# Substitutions in a minibinder against a bacterial DUF4279 protein

The target is a bacterial DUF4279 domain-containing protein.

Target sequence: MSHEKLTYSGTECNNYLYFSFDAEYFDTEKITAELNIEPTYVMIKKEPVPKSTAWEYRIDAGNKIDLESYLQQLIDIFEPKVEIINGLKSKYDLTTRIQFVVDIDINPESSTPYFGLNKRAVDFLAKTGTEVDFALYKADTIGLLQKSDE

Starting binder sequence: MLSEEELKRLAARLIDMSLADAMAVLGGRPAHRGRAPGEDPGIREAIFVVEDGDRVITFYTEIEDDEVIEVAFVVQPRDSDEPLIVGMQERQ

A model of the two together, with the target as the first chain:
């Protein structure tokens, strides 16, 4: 029996990053209320999944490869909230993370993304005890590897 | 539309795949990545959101050493949070 083909979600480059609070379980509405910042995504622990709870604020860079400037935008939002962030982390036993999600184009003529961390960013991470993670993916943003019968 | 049995077979097929192979099967990169809070330090999560007609299928995968070791799935209508199907597969 055939089933519907699970399709790749497109060929467009969609670089982004987000700041998150994570734990097994917490009341995400408390994060929103104390920060006065609406999350872009919330995941709430349930049995058997999701196994954990997350509060995320995402900034999309789209097809831009200078991701350092988008990190600075994220820092602009959260840097004024350092004391509130640390209060929430202590009260609810949370972790915080900045997640990069980056397409690296397989086209040899394309530049690779820039995602350096300057002193300002490093200071914010240190003050809040925030982790950084990078999810990197090979991408074919212009369809070099797509089959063609014509 | 994928049946519950087809979803169980798909989840079992994903076990032991690399992330790259899982992406090829599921049709794209994960919507969410990270460390799995409360799990061993080397275990990462990758969450795939796949549209299936008027339904959304969310695959919750755990990955260790670039191998899928656990897959759960939740099927729900596009306009509801109520699950229609829930299942899980684990590496033996």
């Amino acid at each position: 029996m055939s089933h519907e083909k699970l399709t790749y979600s497109g060929t467009e480059c969609n670089n982004y990053l987000y700041f998150s609070f994570d734990a097994e379980y917490f009341d995400t509405e408390k994060i929103t209320a104390e920060l006065n910042i609406e999350p872009t995504y919330v995941m709430i622990k349930k049995e058997p999944v999701p196994k954990s709870t997350a509060w995320e604020y995402r900034i999309d860079a789209g097809n831009k490869i200078d991701l350092e400037s988008y990190l600075q935008q994220l820092i602009d939002i959260f840097e004024p909230k350092v004391e509130i962030i640390n209060g929430l982390k202590s009260k609810y036993d949370l972790t915080t993370r900045i997640q990069f999600v980056v397409d690296i184009d397989i086209n040899p003529e394309s530049s690779t993304p820039y995602f350096g961390l300057n002193k300002r960013a490093v200071d914010f991470l240190a003050k809040t005890g925030t982790e950084v993670d990078f999810a990197l993916y090979k991408a074919d943003t212009i369809g070099l590897l797509q089959k063609s019968d014509e | 539309m994928l049946s519950e049995e087809e979803l169980k077979r798909l989840a079992a097929r994903l076990i032991d795949m690399s992330l790259a192979d899982a992406m090829a099967v599921l049709g794209g990169r994960p919507a969410h990545r990270g460390r799995a809070p409360g799990e061993d330090p080397g275990i990462r999560e990758a969450i795939f959101v796949v549209e299936d007609g008027d339904r959304v299928i969310t695959f919750y995968t755990e990955i260790e050493d670039d191998e899928v070791i656990e897959v759960a799935f939740v099927v729900q209508p596009r306009d509801s949070d109520e699950p229609l199907i829930v299942g899980m597969q684990e590496r033996q």

All structures and binding changes described here are predicted by a computational model, and none is measured.

## The target loop around Lys51

The first candidate changes binder Glu70 to Ser, a substitution predicted to be neutral for binding. Glu70, on the fourth strand, forms a salt bridge with target Lys51, whereas the short, uncharged serine only grazes that lysine, and the binder settles into a different position. The salt bridge appears dispensable, perhaps because binder Glu62 also pairs with Lys51. The starting design stays.

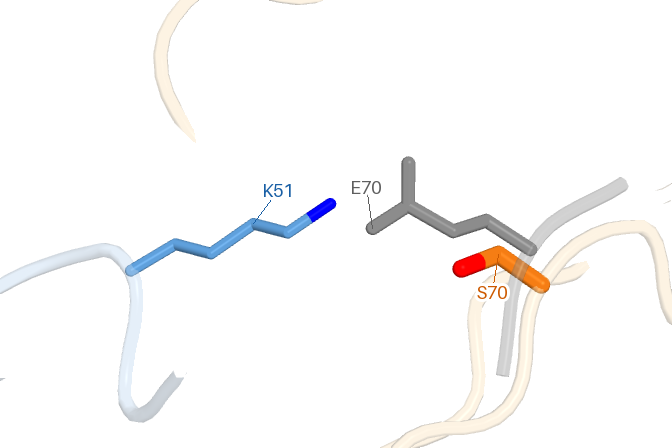
Binder Glu70 to Ser beside target Lys51, with the old side chain in gray, the new one in orange and the target in blue. In every panel, a dashed line is a polar contact in that particular model; the description keeps to bonds found in a majority of the models.

With binder Gly27 to Asn and Tyr60 to Glu, the complex is expected to be about as stable as before. Loop position 27 brushes target Tyr8 either way. On the third strand, Tyr60 rests against target Val49 and Pro50; glutamate keeps Val49, loses Pro50 and hydrogen bonds to the backbone of target Lys51. The polar gain may offset the nonpolar loss, though contacts also rearrange around target Tyr137. Neither substitution is kept.

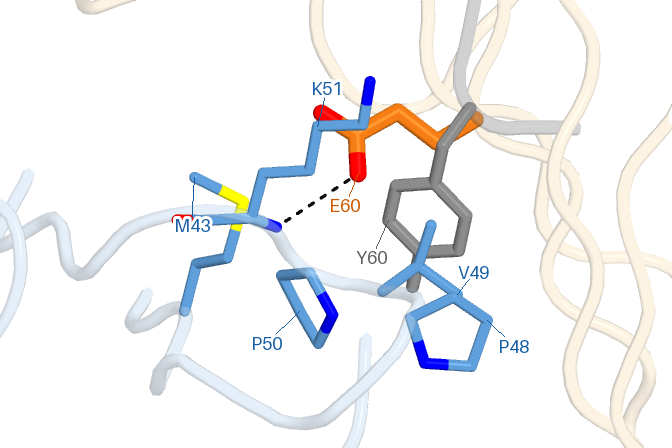
Binder Tyr60 to Glu, with target Met43 and Pro48 through Lys51.

## The binder's first strand and the target's sheet

Binder Arg33 to Val makes predicted binding stronger. Arg33, on the first strand, touches target Ala135 and hydrogen bonds through its backbone to target Tyr18. Valine keeps that bond, adds a backbone bond to target Tyr16 and lies against target Val101 and Tyr137. Binder Leu19 also meets Tyr137, in place of binder Met23, Arg29 and Pro30. A branched, nonpolar side chain probably suits both the strand geometry and this hydrophobic patch. This becomes the best design so far.

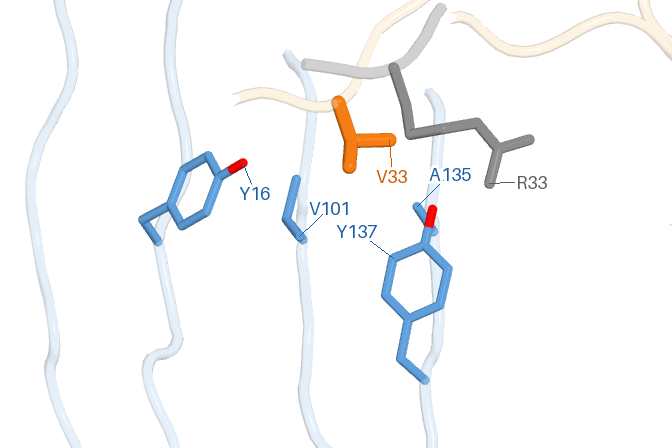
Binder Arg33 to Val among target Tyr16, Val101, Ala135 and Tyr137.

Against that design, a candidate with binder His32 to Tyr and Arg44 to Asn is predicted to bind worse. His32 touches target Tyr41 and hydrogen bonds to target Tyr18 and Glu56. Tyrosine reaches target Met43 and bonds to target Arg97, but gives up the histidine's hydrogen bonds, and neighboring Val33 loses its bond to target Tyr16. On the second strand, Asn44 cannot keep the arginine's salt bridge with target Asp133. Either substitution could be responsible, and both are dropped.

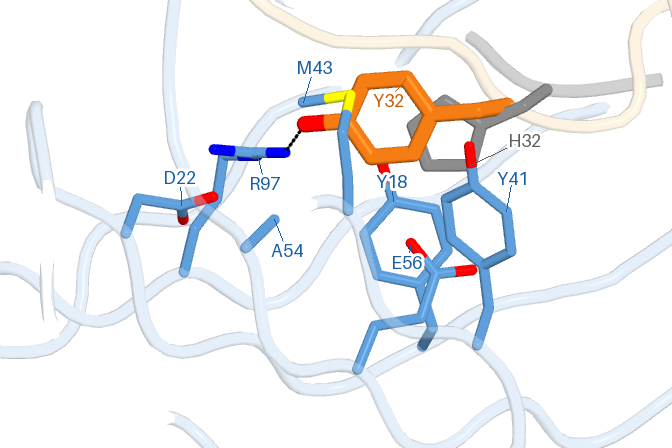
Binder His32 to Tyr, with target residues including Tyr18, Tyr41, Met43, Glu56 and Arg97.

For modelled binding, binder Arg35 to Glu is detrimental. Arg35, in the loop after the first strand, forms a salt bridge with target Asp133, while glutamate finds no lasting partner. The binder moves, and its Val33 loses the bond to target Tyr16. The likely cause is that an attraction to the aspartate becomes a repulsion between like charges. Arg35 stays.

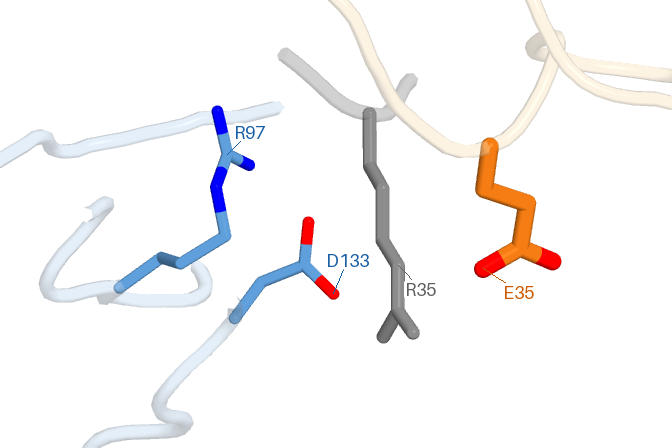
Binder Arg35 to Glu near target Arg97 and Asp133.

## The nonpolar patches at target Met43 and Val101

If the binder acquires Tyr60 to Trp and Met88 to Ile, the complex is predicted to be more stable. Tryptophan keeps the tyrosine's contacts with target Val49 and Pro50 and extends to target Met43. On the fifth strand, Ile88 only skims target Pro48, which methionine leaned against. The broad indole ring is the more plausible source of the gain, but this candidate does not separate the substitutions. Both are carried forward.

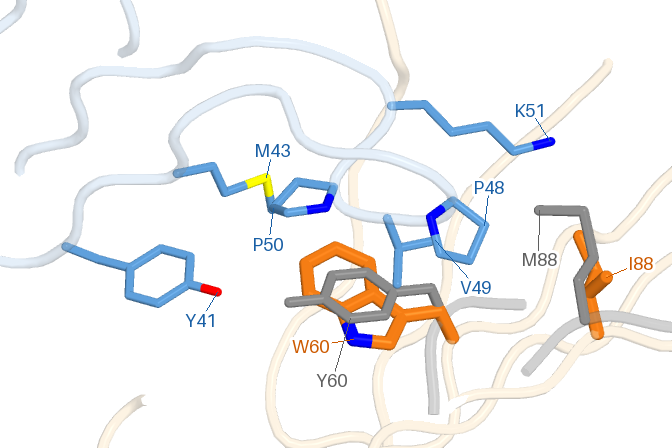
Binder Tyr60 to Trp and Met88 to Ile, with target residues including Met43, Pro48, Val49 and Pro50.

Binder Gly28 to Gln with Trp60 to Leu makes computed binding far weaker. Leucine retains target Pro50 but loses Met43 and Val49. Gln28 makes glancing contact with target Tyr8, where the loop glycine had no regular partner. New backbone hydrogen bonds from binder Ala24 and Gly27 to target Tyr8 and Leu6, respectively, do not compensate. Losing the large ring is a likely cost, although removing a flexible glycine may also matter. The candidate is set aside.

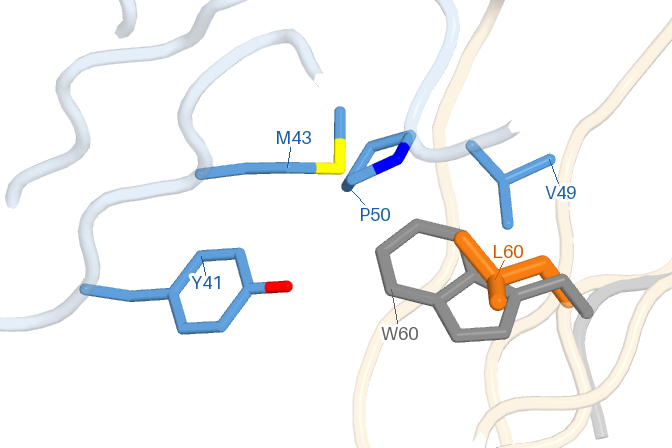
Binder Trp60 to Leu facing target Tyr41, Met43, Val49 and Pro50.

Compared with the best design so far, a binder with Val33 to Pro and Val75 to Ala is expected to bind far worse. Proline still covers target Val101 and Tyr137 and adds Ala135, but it has no amide hydrogen, and its backbone no longer bonds to target Tyr16. Binder Ala31 switches its bond from target Arg58 to Tyr16, and binder His32 loses target Tyr18, suggesting a disturbed first strand. Position 75, on the fourth strand, stays clear of the target, though a smaller residue could loosen the binder's own fold. Both valines remain.

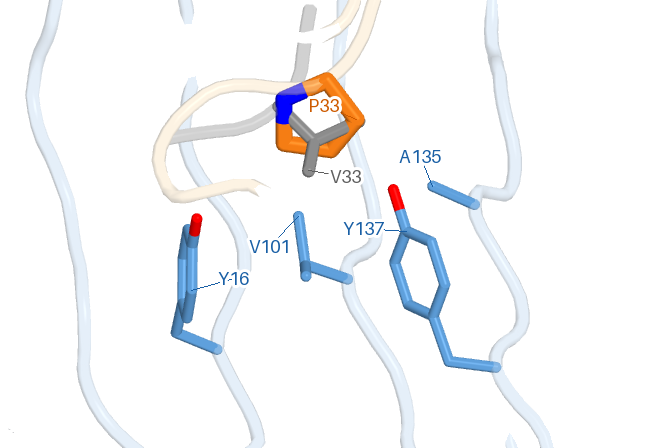
Binder Val33 to Pro among target Tyr16, Val101, Ala135 and Tyr137.

## Around target Lys51 and Tyr137

Binder Ala36 to Ile together with Glu64 to Lys is predicted to benefit binding. Loop residue Ala36 scarcely reaches target Ser52, whereas isoleucine lies against target Lys51, plausibly along the nonpolar stem of the lysine. Binder Arg29 also gains a hydrogen bond to the backbone of target Glu12. Position 64, on the third strand, has no persistent target contact in either form, but its charge reversal could act at a distance, so the credit cannot be assigned. Both substitutions join the best design so far.

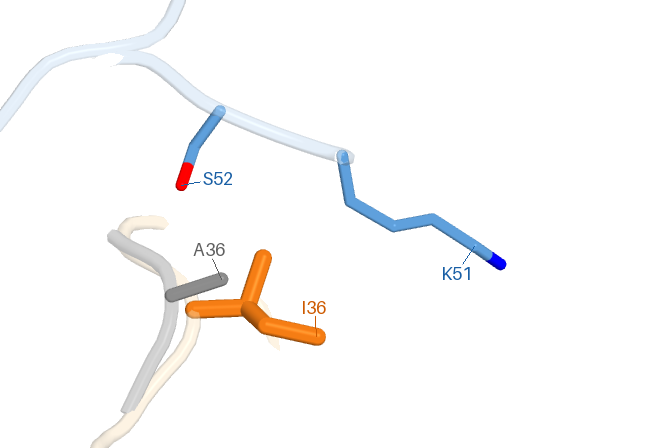
Binder Ala36 to Ile beside target Lys51 and Ser52.

With binder Leu19 to Phe and Glu62 to Leu, the modelled complex is about as stable as before. Position 19, on the second helix, contacts target Tyr137 with either side chain. On the third strand, Leu62 exchanges a salt bridge with target Lys51 for nonpolar contact with the same residue. Each position keeps its partner, which may explain the lack of change. Neither substitution is adopted.

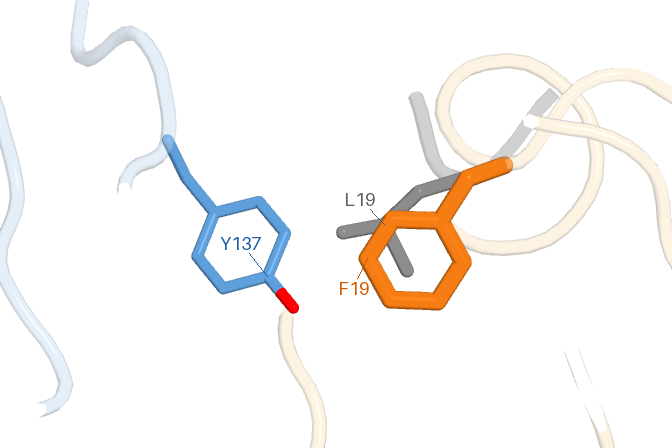
Binder Leu19 to Phe beside target Tyr137.

Binder Trp60 to Ile with Glu62 to Trp makes predicted binding much weaker. Isoleucine holds target Val49 but loses Met43 and Pro50. Trp62 touches target Val49 and Lys51 at the expense of the salt bridge, and binder Ile36 comes away from Lys51. A tryptophan at 62 apparently cannot stand in for one at 60, and it may crowd the lysine. The best design so far is unchanged.

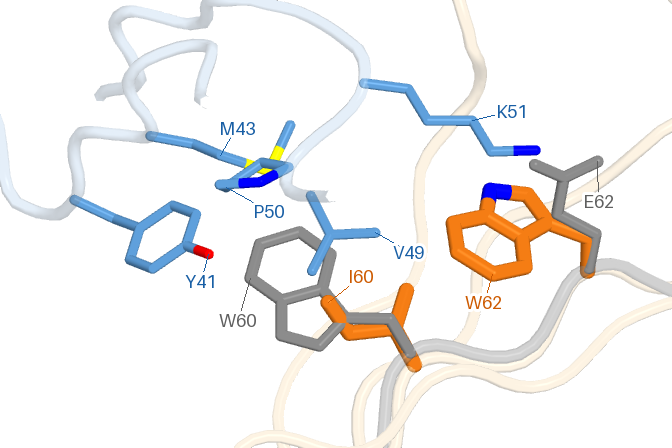
Binder Trp60 to Ile and Glu62 to Trp, with target Tyr41, Met43, Val49, Pro50 and Lys51.

## The binder's loops and adjoining sheet

Relative to the best design so far, a binder with Arg29 to Leu and Trp60 to Tyr is computed to bind worse. Arg29, in the loop before the first strand, forms a salt bridge with target Asp103 and bonds to the backbone of target Glu12. Leucine can do neither and rests on target Asn14. Tyr60 keeps target Val49 and Pro50 without reaching Met43, and the binder repositions. Both losses may contribute, and the candidate is dropped.

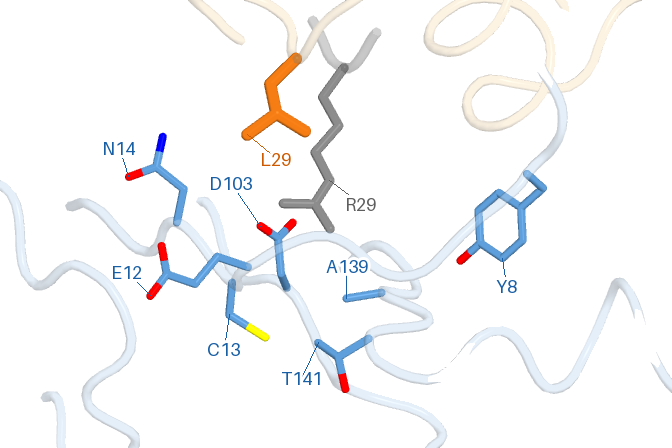
Binder Arg29 to Leu, with target residues including Glu12, Asn14 and Asp103.

For predicted binding, binder Pro37 to His with Ala72 to Tyr is neutral. Loop residue Pro37 touches target Asp22, Ala23 and Ser52; histidine keeps Asp22 and Ala23, adds target Thr95 and bonds through its backbone to Ser52. On the fourth strand, Ala72 touches only target Val49, while tyrosine also reaches target Pro48 and hydrogen bonds to Lys51. The contacts do not explain why these additions bring no gain. Neither substitution is kept.

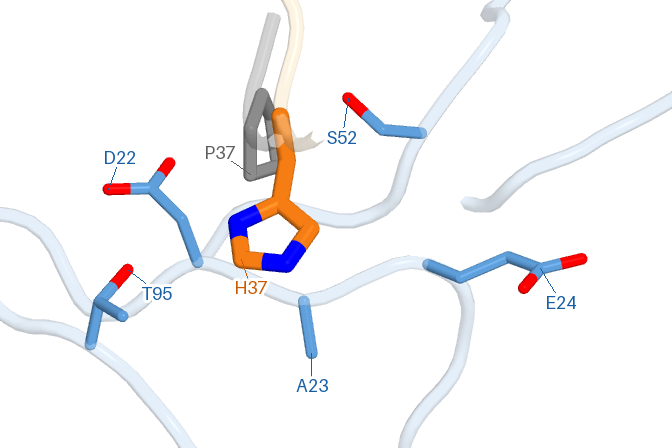
Binder Pro37 to His near target Asp22, Ala23, Glu24, Ser52 and Thr95.

Once the binder takes on Leu19 to Val and His32 to Met, the complex is expected to be less stable. Val19 still meets target Tyr137. Methionine stays against target Tyr18 and Tyr41 but lacks the histidine's hydrogen bonds to target Tyr18 and Glu56. The earlier Tyr32 candidate loses the same bonds, which suggests that they matter, although position 32 changes alongside another in both cases. Leu19 and His32 stay.

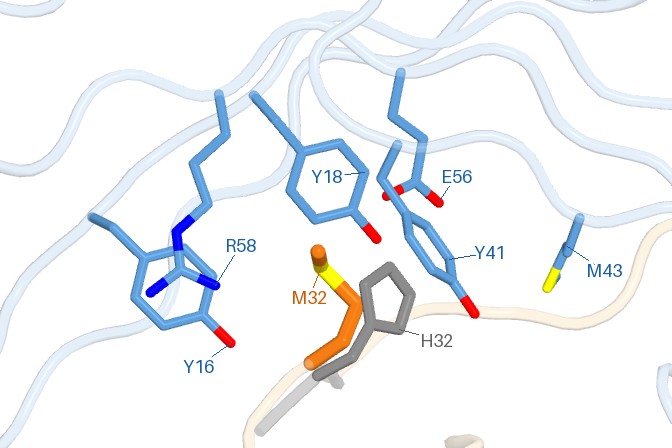
Binder His32 to Met, with target residues including Tyr18, Tyr41 and Glu56.

Binder Trp60 to Val makes modelled binding weaker. Valine touches target Val49 but falls short of Met43 and Pro50. Elsewhere, binder His32 fits less closely against target Tyr18 and Glu56, and binder Arg35 leaves target Arg97. Because this substitution comes alone, it supports the inference that tryptophan contributes by spanning the nonpolar patch. Trp60 is retained.

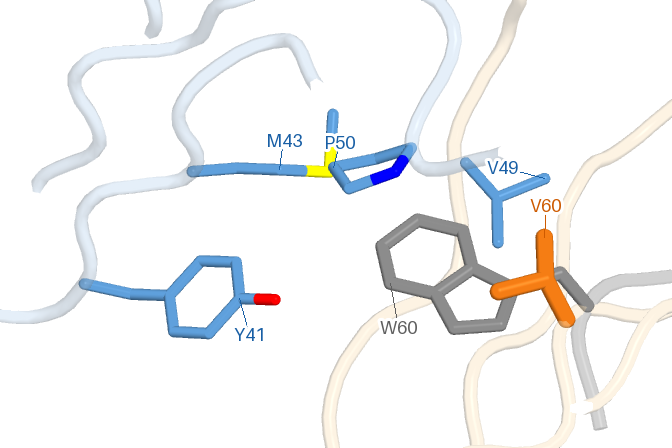
Binder Trp60 to Val facing target Tyr41, Met43, Val49 and Pro50.

Versus the best design so far, a binder with Arg35 to Met and Arg44 to Pro is predicted to bind worse. Methionine preserves contact with target Arg97 and Asp133 but cannot form the salt bridges to target Glu131 and Asp133. Pro44 also loses a salt bridge to Asp133, and the binder sits differently on the target. Removing positive charge from this acidic patch is a likely cause, though proline may also distort the second strand. Both arginines are kept.

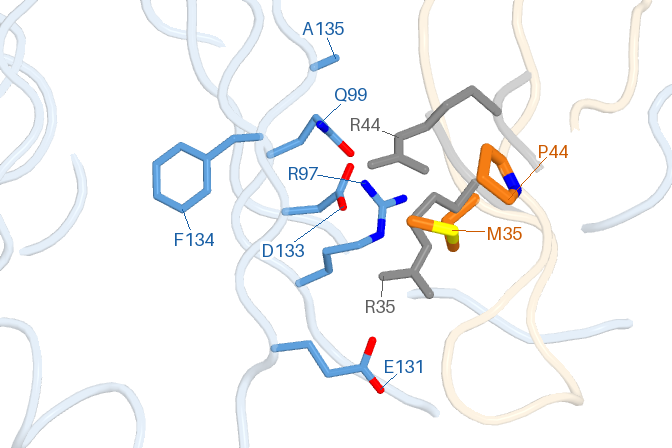
Binder Arg35 to Met and Arg44 to Pro, with target residues including Arg97, Glu131 and Asp133.

## The whole interface

The best design overall carries Arg33 to Val, Ala36 to Ile, Tyr60 to Trp, Glu64 to Lys and Met88 to Ile. It is predicted to bind far better than the starting design, and its interface is modelled with confidence.

Final binder sequence: MLSEEELKRLAARLIDMSLADAMAVLGGRPAHVGRIPGEDPGIREAIFVVEDGDRVITFWTEIKDDEVIEVAFVVQPRDSDEPLIVGIQERQ

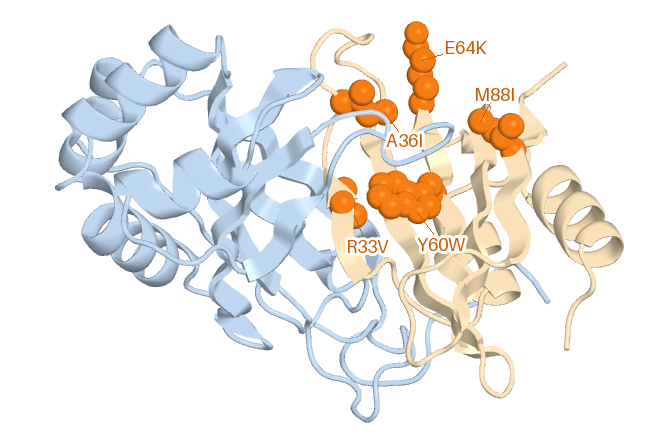
The final complex, with the target in pale blue, the binder in pale orange and side chains that differ from the start as orange spheres.

The predictions favor a binder whose first strand hydrogen bonds through its backbone to target Tyr16, Tyr18 and Arg58. On that strand they favor a compact, nonpolar valine at 33, against target Val101 and Tyr137, and a histidine at 32 that can bond to target Tyr18 and Glu56. At binder position 60 they favor tryptophan, broad enough to cover target Met43, Val49 and Pro50. Nonpolar Ile36 beside target Lys51 also looks useful, though it is tested only with Lys64. The target's acidic residues appear to call for positive partners: binder Arg35 at target Glu131 and Asp133 and, less certainly, binder Arg44 at Asp133 and binder Arg29 at target Asp103.

The predictions argue against a negative charge at binder position 35 and smaller aliphatic side chains at 60. Paired substitutions also caution against proline in the contacting strands and against giving up the hydrogen bonds of His32. Binder Glu62 or Glu70 can each lose its salt bridge with target Lys51 at little predicted cost, while larger side chains at binder positions 37 and 72 add contacts without any predicted gain.